# Designing a minibinder for a Brevundimonas helix-turn-helix regulator

The binder covers a mostly helical surface of its target, a helix-turn-helix transcriptional regulator from Brevundimonas. Two tryptophans and several small nonpolar residues form a hydrophobic patch there, bordered by arginines.

Target sequence: MSIVAFPEADPEAVRVGERLRLWRERRNVSLEDLARGARIAVARLRRVEAGRERLAPPEVEALGRRLGVPAWALGAPPPAT

Starting binder, 83 residues: SDLLDELSEEELEFAARNWERAPNETSREFARVIRSTLRSGGAEAARRAVRALIEEKLPGVDDPEELRRDFVRAVRAAIRAAA

All structures and binding outcomes here are computed estimates, untested by experiment.

At the start, binder Trp19, Phe30, Ile54, Leu58, Phe71 and Ala74 gather around target Trp72. Binder Asp62 pairs with target Arg19, and binder Asp70 with target Arg15 and Arg19. Each variant is made from the best design so far, and its edits are carried forward only where stated.

## V61W

If you try V61W, what outcome for binding do you anticipate?

Result: A predicted decline. In this binder loop, valine and tryptophan both rest against target Arg19 and Trp23. Target Arg19 trades a salt bridge with binder Asp62 for one with binder Glu66, suggesting that the bulky ring disturbs its neighbours.

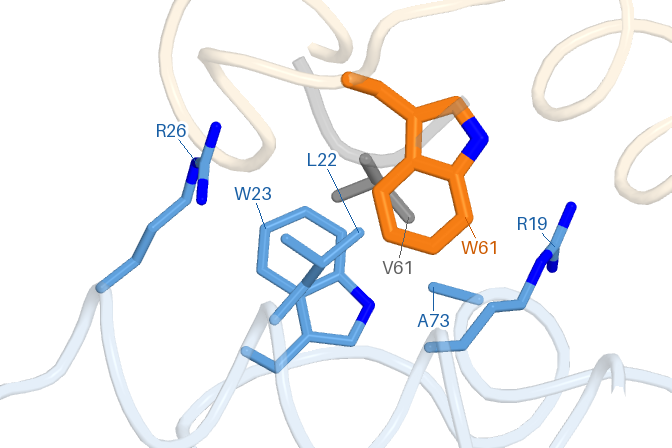
V61W, with the old side chain gray, the new one orange, and target residues including Arg19 and Trp23 blue. Only one of the repeated predictions is pictured each time, with dashes for its possible hydrogen bonds; some don't hold up in repeat predictions, and the text doesn't count them.

## A81L

Rank A81L against the best design so far: which is predicted to bind more strongly?

Result: Neither; they look equivalent. Ala81, in binder helix 4, has no steady partner, while leucine reaches target Pro79 and Thr81. Touching the very end of the target chain seems to add little.

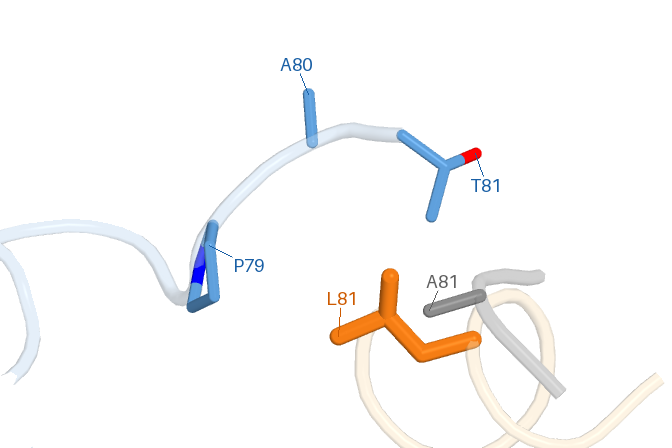
A81L beside target Pro79, Ala80 and Thr81.

## L58P

What's the likely effect of L58P?

Result: Likely a large loss in binding. Binder Leu58 reaches from a loop to target Trp23, Val69, Trp72 and Ala73. With proline, the binder cannot be placed reliably. Proline's shorter reach and constrained backbone may both contribute.

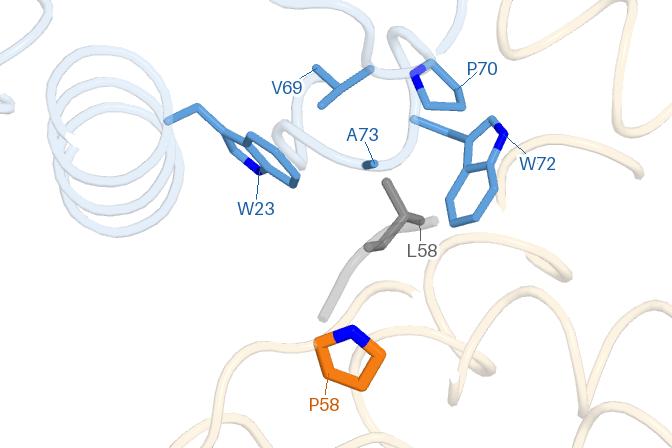
L58P overlaid on the earlier pose, with target Trp23, Val69, Trp72 and Ala73.

## L58H

True or false: the L58H variant is predicted to bind less tightly than the best design so far.

Result: True, far less tightly. No trustworthy arrangement of the complex emerges. Histidine offers bulk, but its polar ring probably suits the hydrophobic patch around target Trp23 and Trp72 poorly.

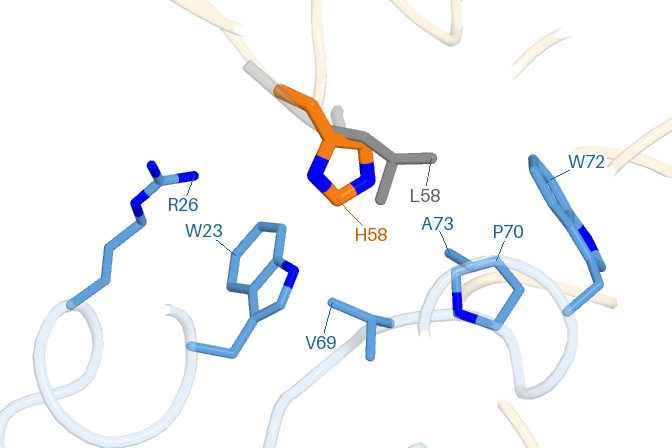
L58H overlaid on the earlier pose, with target Trp23, Arg26, Val69 and Trp72.

## N24D+T26L

Does N24D+T26L improve or worsen predicted binding?

Result: It improves it, and both edits are carried forward. Binder loop residue Asn24 hydrogen-bonds to the backbone of target Val69, whereas aspartate lies against target Gly68 and Val69. In binder helix 2, Leu26 keeps threonine's contact with target Pro70 and adds Val69. Binder Asp62 also gains a salt bridge to target Arg15. Wider nonpolar coverage may help, but neither edit can be credited alone.

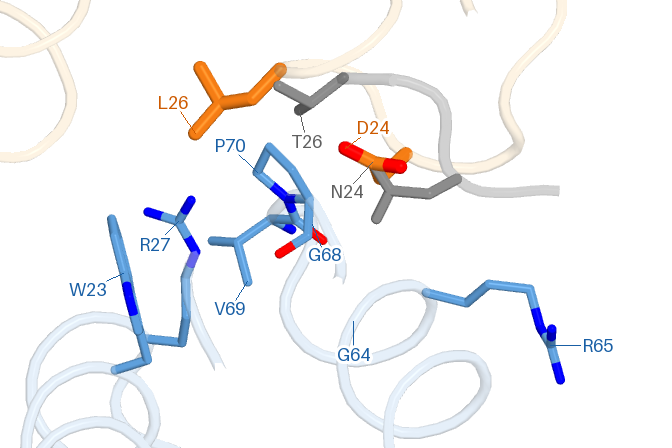
N24D+T26L beside target Gly68, Val69 and Pro70.

## S27F

What do you anticipate for binding if you try S27F?

Result: A steep predicted decline. Ser27, in binder helix 2, only grazes target Pro70, and phenylalanine leaves the binder's placement uncertain. There is probably no room for a ring here.

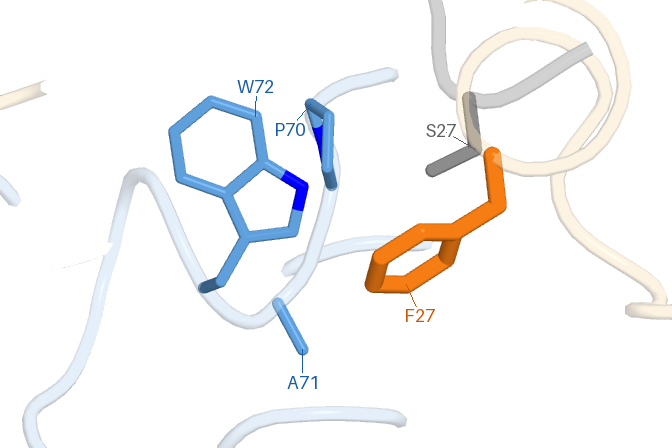
S27F beside target Pro70, Ala71 and Trp72.

## F30W

Which should bind more strongly, F30W or the best design so far?

Result: The best design so far, by a wide predicted margin. Phe30, in binder helix 2, sits against target Trp72. Tryptophan yields no dependable complex, perhaps because its larger ring overfills a space that fits phenylalanine.

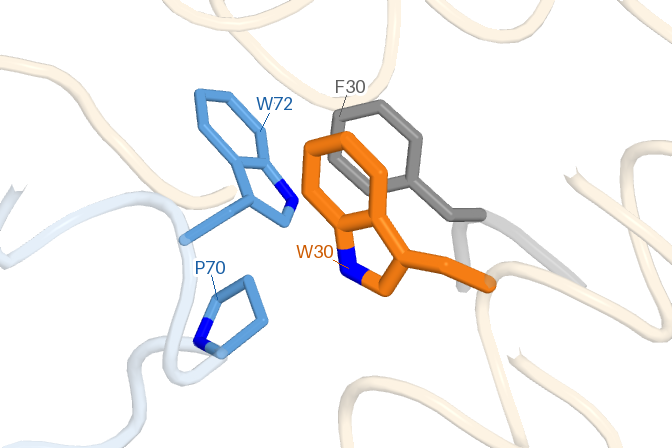
F30W beside target Pro70 and Trp72.

## L26F+D62Q

What's the likely effect of L26F+D62Q?

Result: Likely a large loss in binding. Binder Phe26 keeps leucine's partners and adds target Trp23, Trp72 and Ala73, but binder Trp19 loses its hold on that same Trp72. In the binder loop, Gln62 replaces aspartate's salt bridges to target Arg15 and Arg19 with a backbone hydrogen bond to target Glu18. Displaced packing, lost charge pairing or both could be responsible.

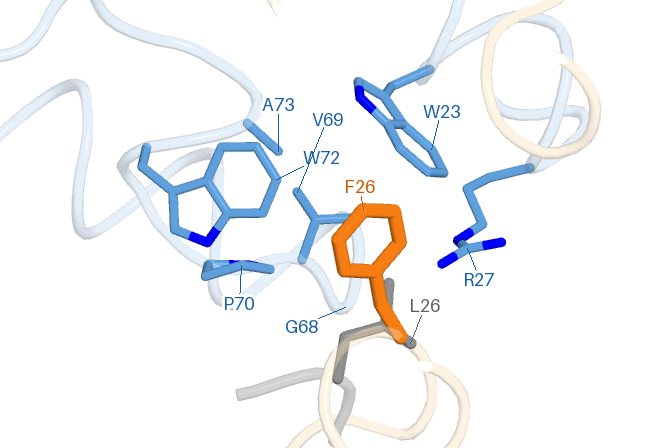
The L26F edit beside target Trp23, Val69, Pro70, Trp72 and Ala73.

## D62A+A74L

True or false: D62A+A74L is expected to bind less tightly than the best design so far.

Result: True, and by a lot. Beforehand, binder Asp62 pairs with target Arg15 and Arg19, and Ala74 in binder helix 4 touches target Trp72. The variant has no reliable bound structure, so the removed charge cannot be separated from possible crowding by leucine.

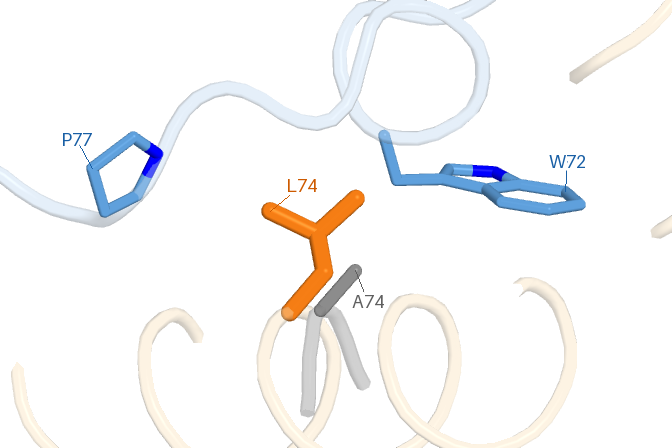
The A74L edit beside target Trp72 and Pro77.

## W19Y

Can you tell whether W19Y improves or worsens binding?

Result: It improves predicted binding and is carried forward. Trp19, in binder helix 1, presses on target Trp72, which tyrosine only brushes. Binder Asp24, Asp70 and Ala77 gain contacts with target Pro70, Trp72 and Pro78, respectively. Meanwhile, binder Ile54 leaves target Trp72, and both salt bridges to target Arg15 disappear. The smaller ring may let the interface resettle, though these mixed changes offer no clear explanation.

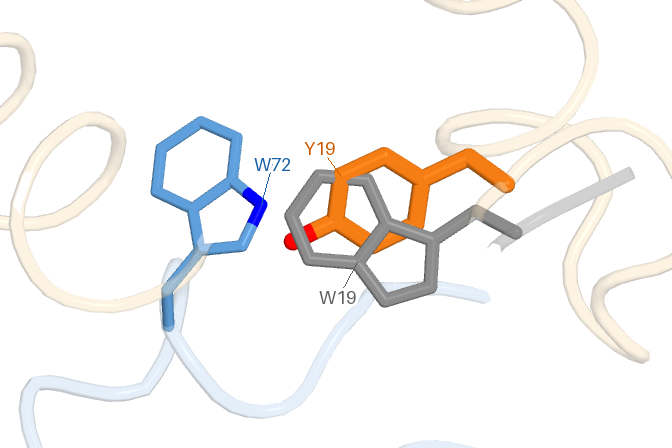
W19Y beside target Trp72.

## D63P

If you try D63P, what outcome do you expect?

Result: A predicted improvement, and the edit is carried forward. Neither residue at this binder loop position steadily touches the target. Elsewhere, binder Tyr19 and Ile54 settle onto target Trp72, and binder Leu58 onto target Val69. Binder Asp24 eases away from target Val69 and Pro70, and binder Asp62 from target Arg19. Proline may act indirectly, stiffening the loop in a useful shape.

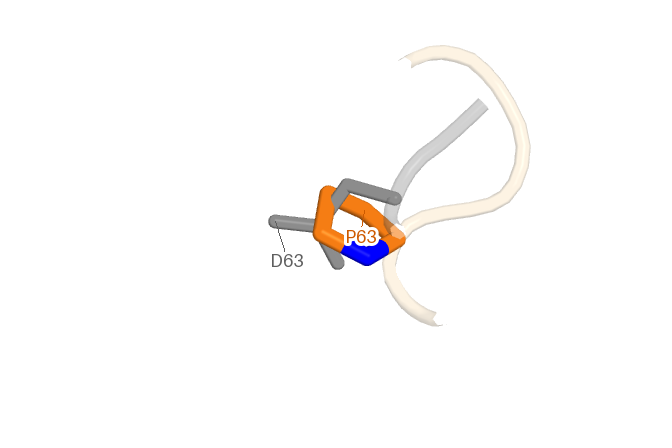
D63P, with no target residue close enough to be drawn.

## L58A

Rank L58A against the best design so far: which binds more strongly in the prediction?

Result: The best design so far appears much stronger. Binder Leu58 spans target Trp23, Val69, Pro70, Trp72 and Ala73, while alanine merely skims target Leu22 and Trp23. Binder Tyr19 and Ile54 also lose target Trp72. Together with proline and histidine, this suggests that the site needs a sizeable nonpolar side chain.

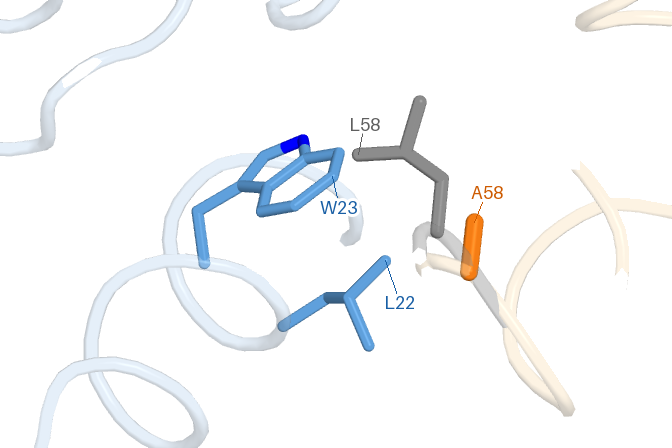
L58A, with the old binder overlaid on the new pose, beside target Leu22 and Trp23.

## L67E

What is L67E likely to do?

Result: It likely weakens binding sharply. Leu67, in binder helix 4, touches target Arg19, Trp23, Trp72 and Ala73, and glutamate retains only Arg19. Despite that nearby positive charge, an acid apparently cannot replace leucine's cover of the hydrophobic patch.

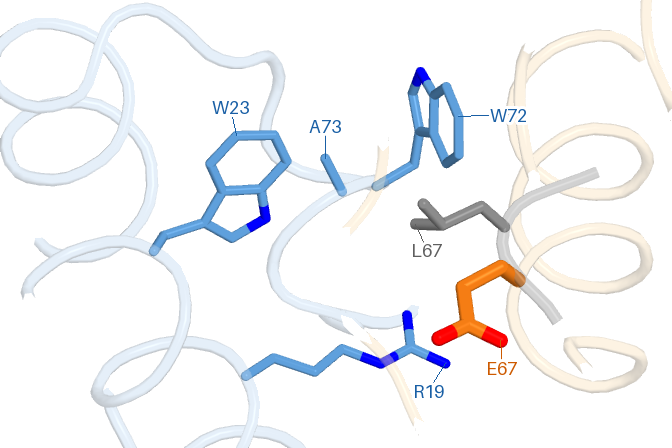
L67E beside target Arg19, Trp23, Trp72 and Ala73.

## L26A

True or false: L26A has weaker predicted binding than the best design so far.

Result: True, much weaker. Binder Leu26 rests on target Pro70, and alanine touches both Pro70 and Val69, so these partners alone do not explain the loss. Binder Pro23 does leave target Arg65, and a salt bridge to target Arg19 passes from binder Glu66 to Asp62. Alanine may bury less surface and let the binder shift.

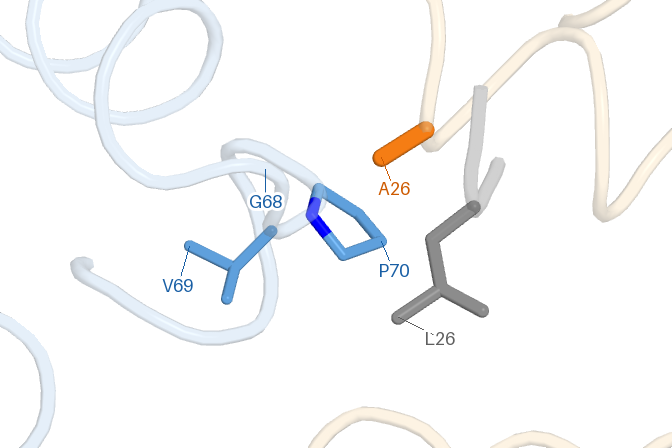
L26A beside target Gly68, Val69 and Pro70.

## A74M

Does A74M improve or worsen modelled binding?

Result: It worsens it. Methionine keeps binder Ala74's contact with target Trp72 and adds target Pro78. The extra reach may not repay the cost of fitting a long, flexible side chain into a tight space.

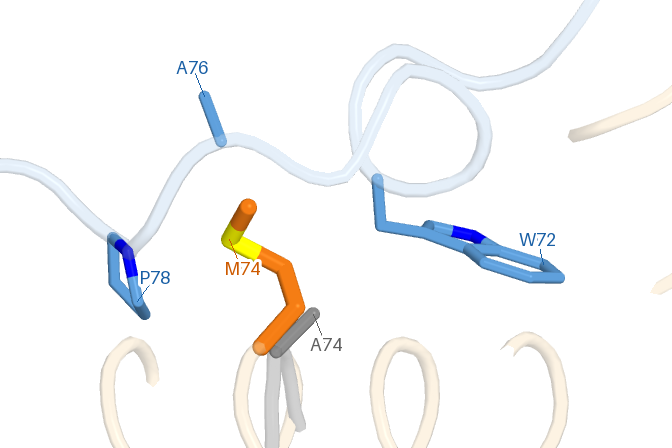
A74M beside target Trp72, Ala76 and Pro78.

## Y19I

What outcome would you anticipate from Y19I?

Result: A large predicted decline. Binder Tyr19 now lies against target Trp72, whereas isoleucine finds no lasting partner. Both tyrosine and tryptophan can reach that ring, and the shorter, branched side chain presumably falls short.

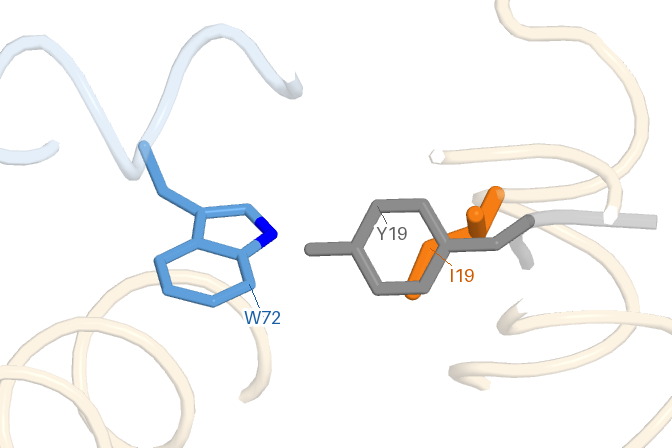
Y19I beside target Trp72.

## D24F

Which is expected to bind more strongly, D24F or the best design so far?

Result: The best design so far, by a large margin. Binder Asp24 lightly touches target Gly64, Val69 and Pro70. Phenylalanine sits against target Gly68, Val69 and Pro70, but binder Tyr19 loses target Trp72 and binder Leu58 loses target Ala73. Packing at the edge seems to come at the centre's expense.

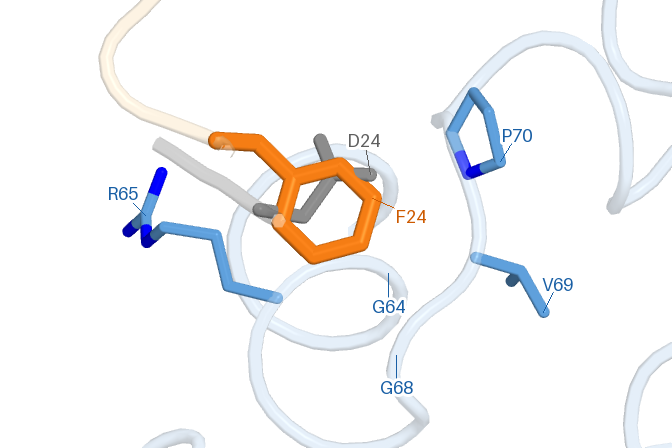
D24F beside target Gly64, Gly68, Val69 and Pro70.

## E66W+F71N

What's the likely effect of E66W+F71N?

Result: Likely a large loss in binding. In binder helix 4, Glu66 forms a salt bridge with target Arg19, and Phe71 meets target Trp72. The variant removes both the charge and that phenyl ring, and its placement is unresolved. Either edit could be responsible.

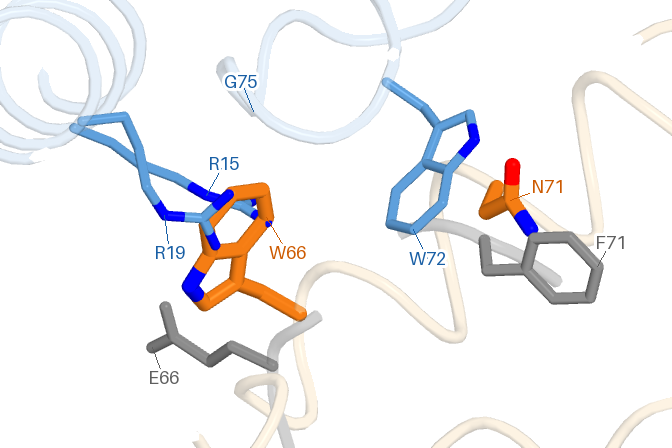
E66W+F71N overlaid on the earlier pose, with target Arg15, Arg19, Trp72 and Gly75.

## D24I

True or false: D24I is predicted to bind less tightly than the best design so far.

Result: True, far less tightly. Binder Asp24 only skirts target Gly64, Val69 and Pro70, yet isoleucine gives no convincing complex. As with phenylalanine, the outcome suggests that this binder loop prefers a small polar residue.

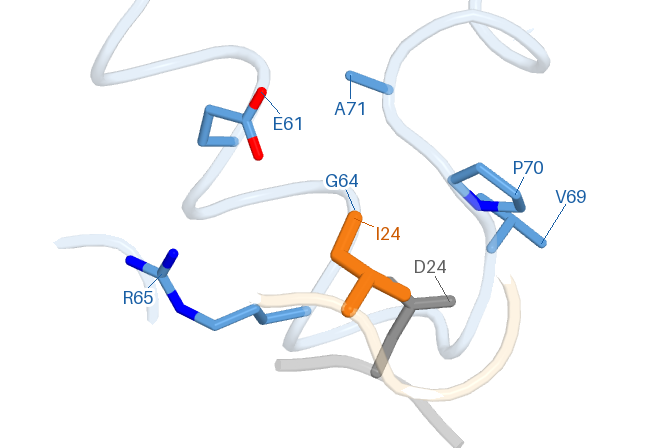
D24I beside target Gly64, Arg65, Val69 and Pro70.

## The final design

The best design overall carries W19Y+N24D+T26L+D63P. It is predicted to bind far better than the starting binder, and its interface is modelled with confidence.

Final sequence: SDLLDELSEEELEFAARNYERAPDELSREFARVIRSTLRSGGAEAARRAVRALIEEKLPGVDPPEELRRDFVRAVRAAIRAAA

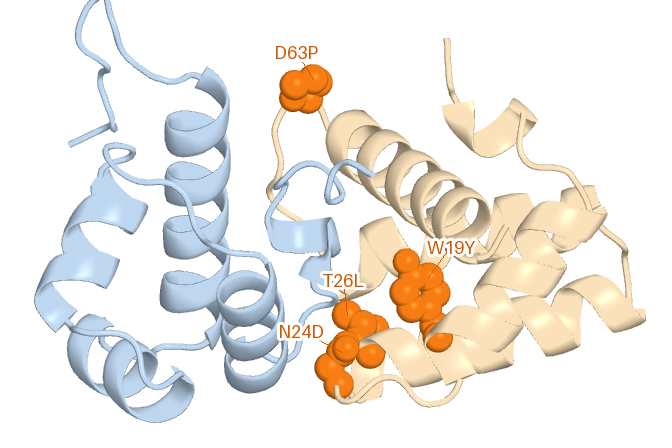
The final complex, with the target pale blue, the binder pale orange and the side chains that differ from the start as orange spheres.

## What this target wants

The predictions favor a closely fitted hydrophobic cover over target Trp23 and Trp72. Binder Leu58 and Leu67 each touch both rings, while binder Tyr19, Phe30, Ile54, Phe71 and Ala74 surround the latter. On the binder, the preferred choices are leucine at 58 and 67, a single aromatic ring at 19 and 30, and small side chains at 27 and 74.

Around this centre, they favor binder Leu26 over target Pro70, a small polar residue at binder position 24, and proline at binder position 63, away from direct contact. Acidic side chains complement the arginine border: binder Glu66 pairs with target Arg19, and binder Asp70 with target Arg15 and Arg19, though no variant isolates their contributions.

The predictions argue against shrinking the central leucines or making them polar, and against adding bulk at binder positions 24, 27, 30, 61 or 74. A side chain that touches more of the target can still lower predicted binding, especially when the packing around target Trp72 loosens.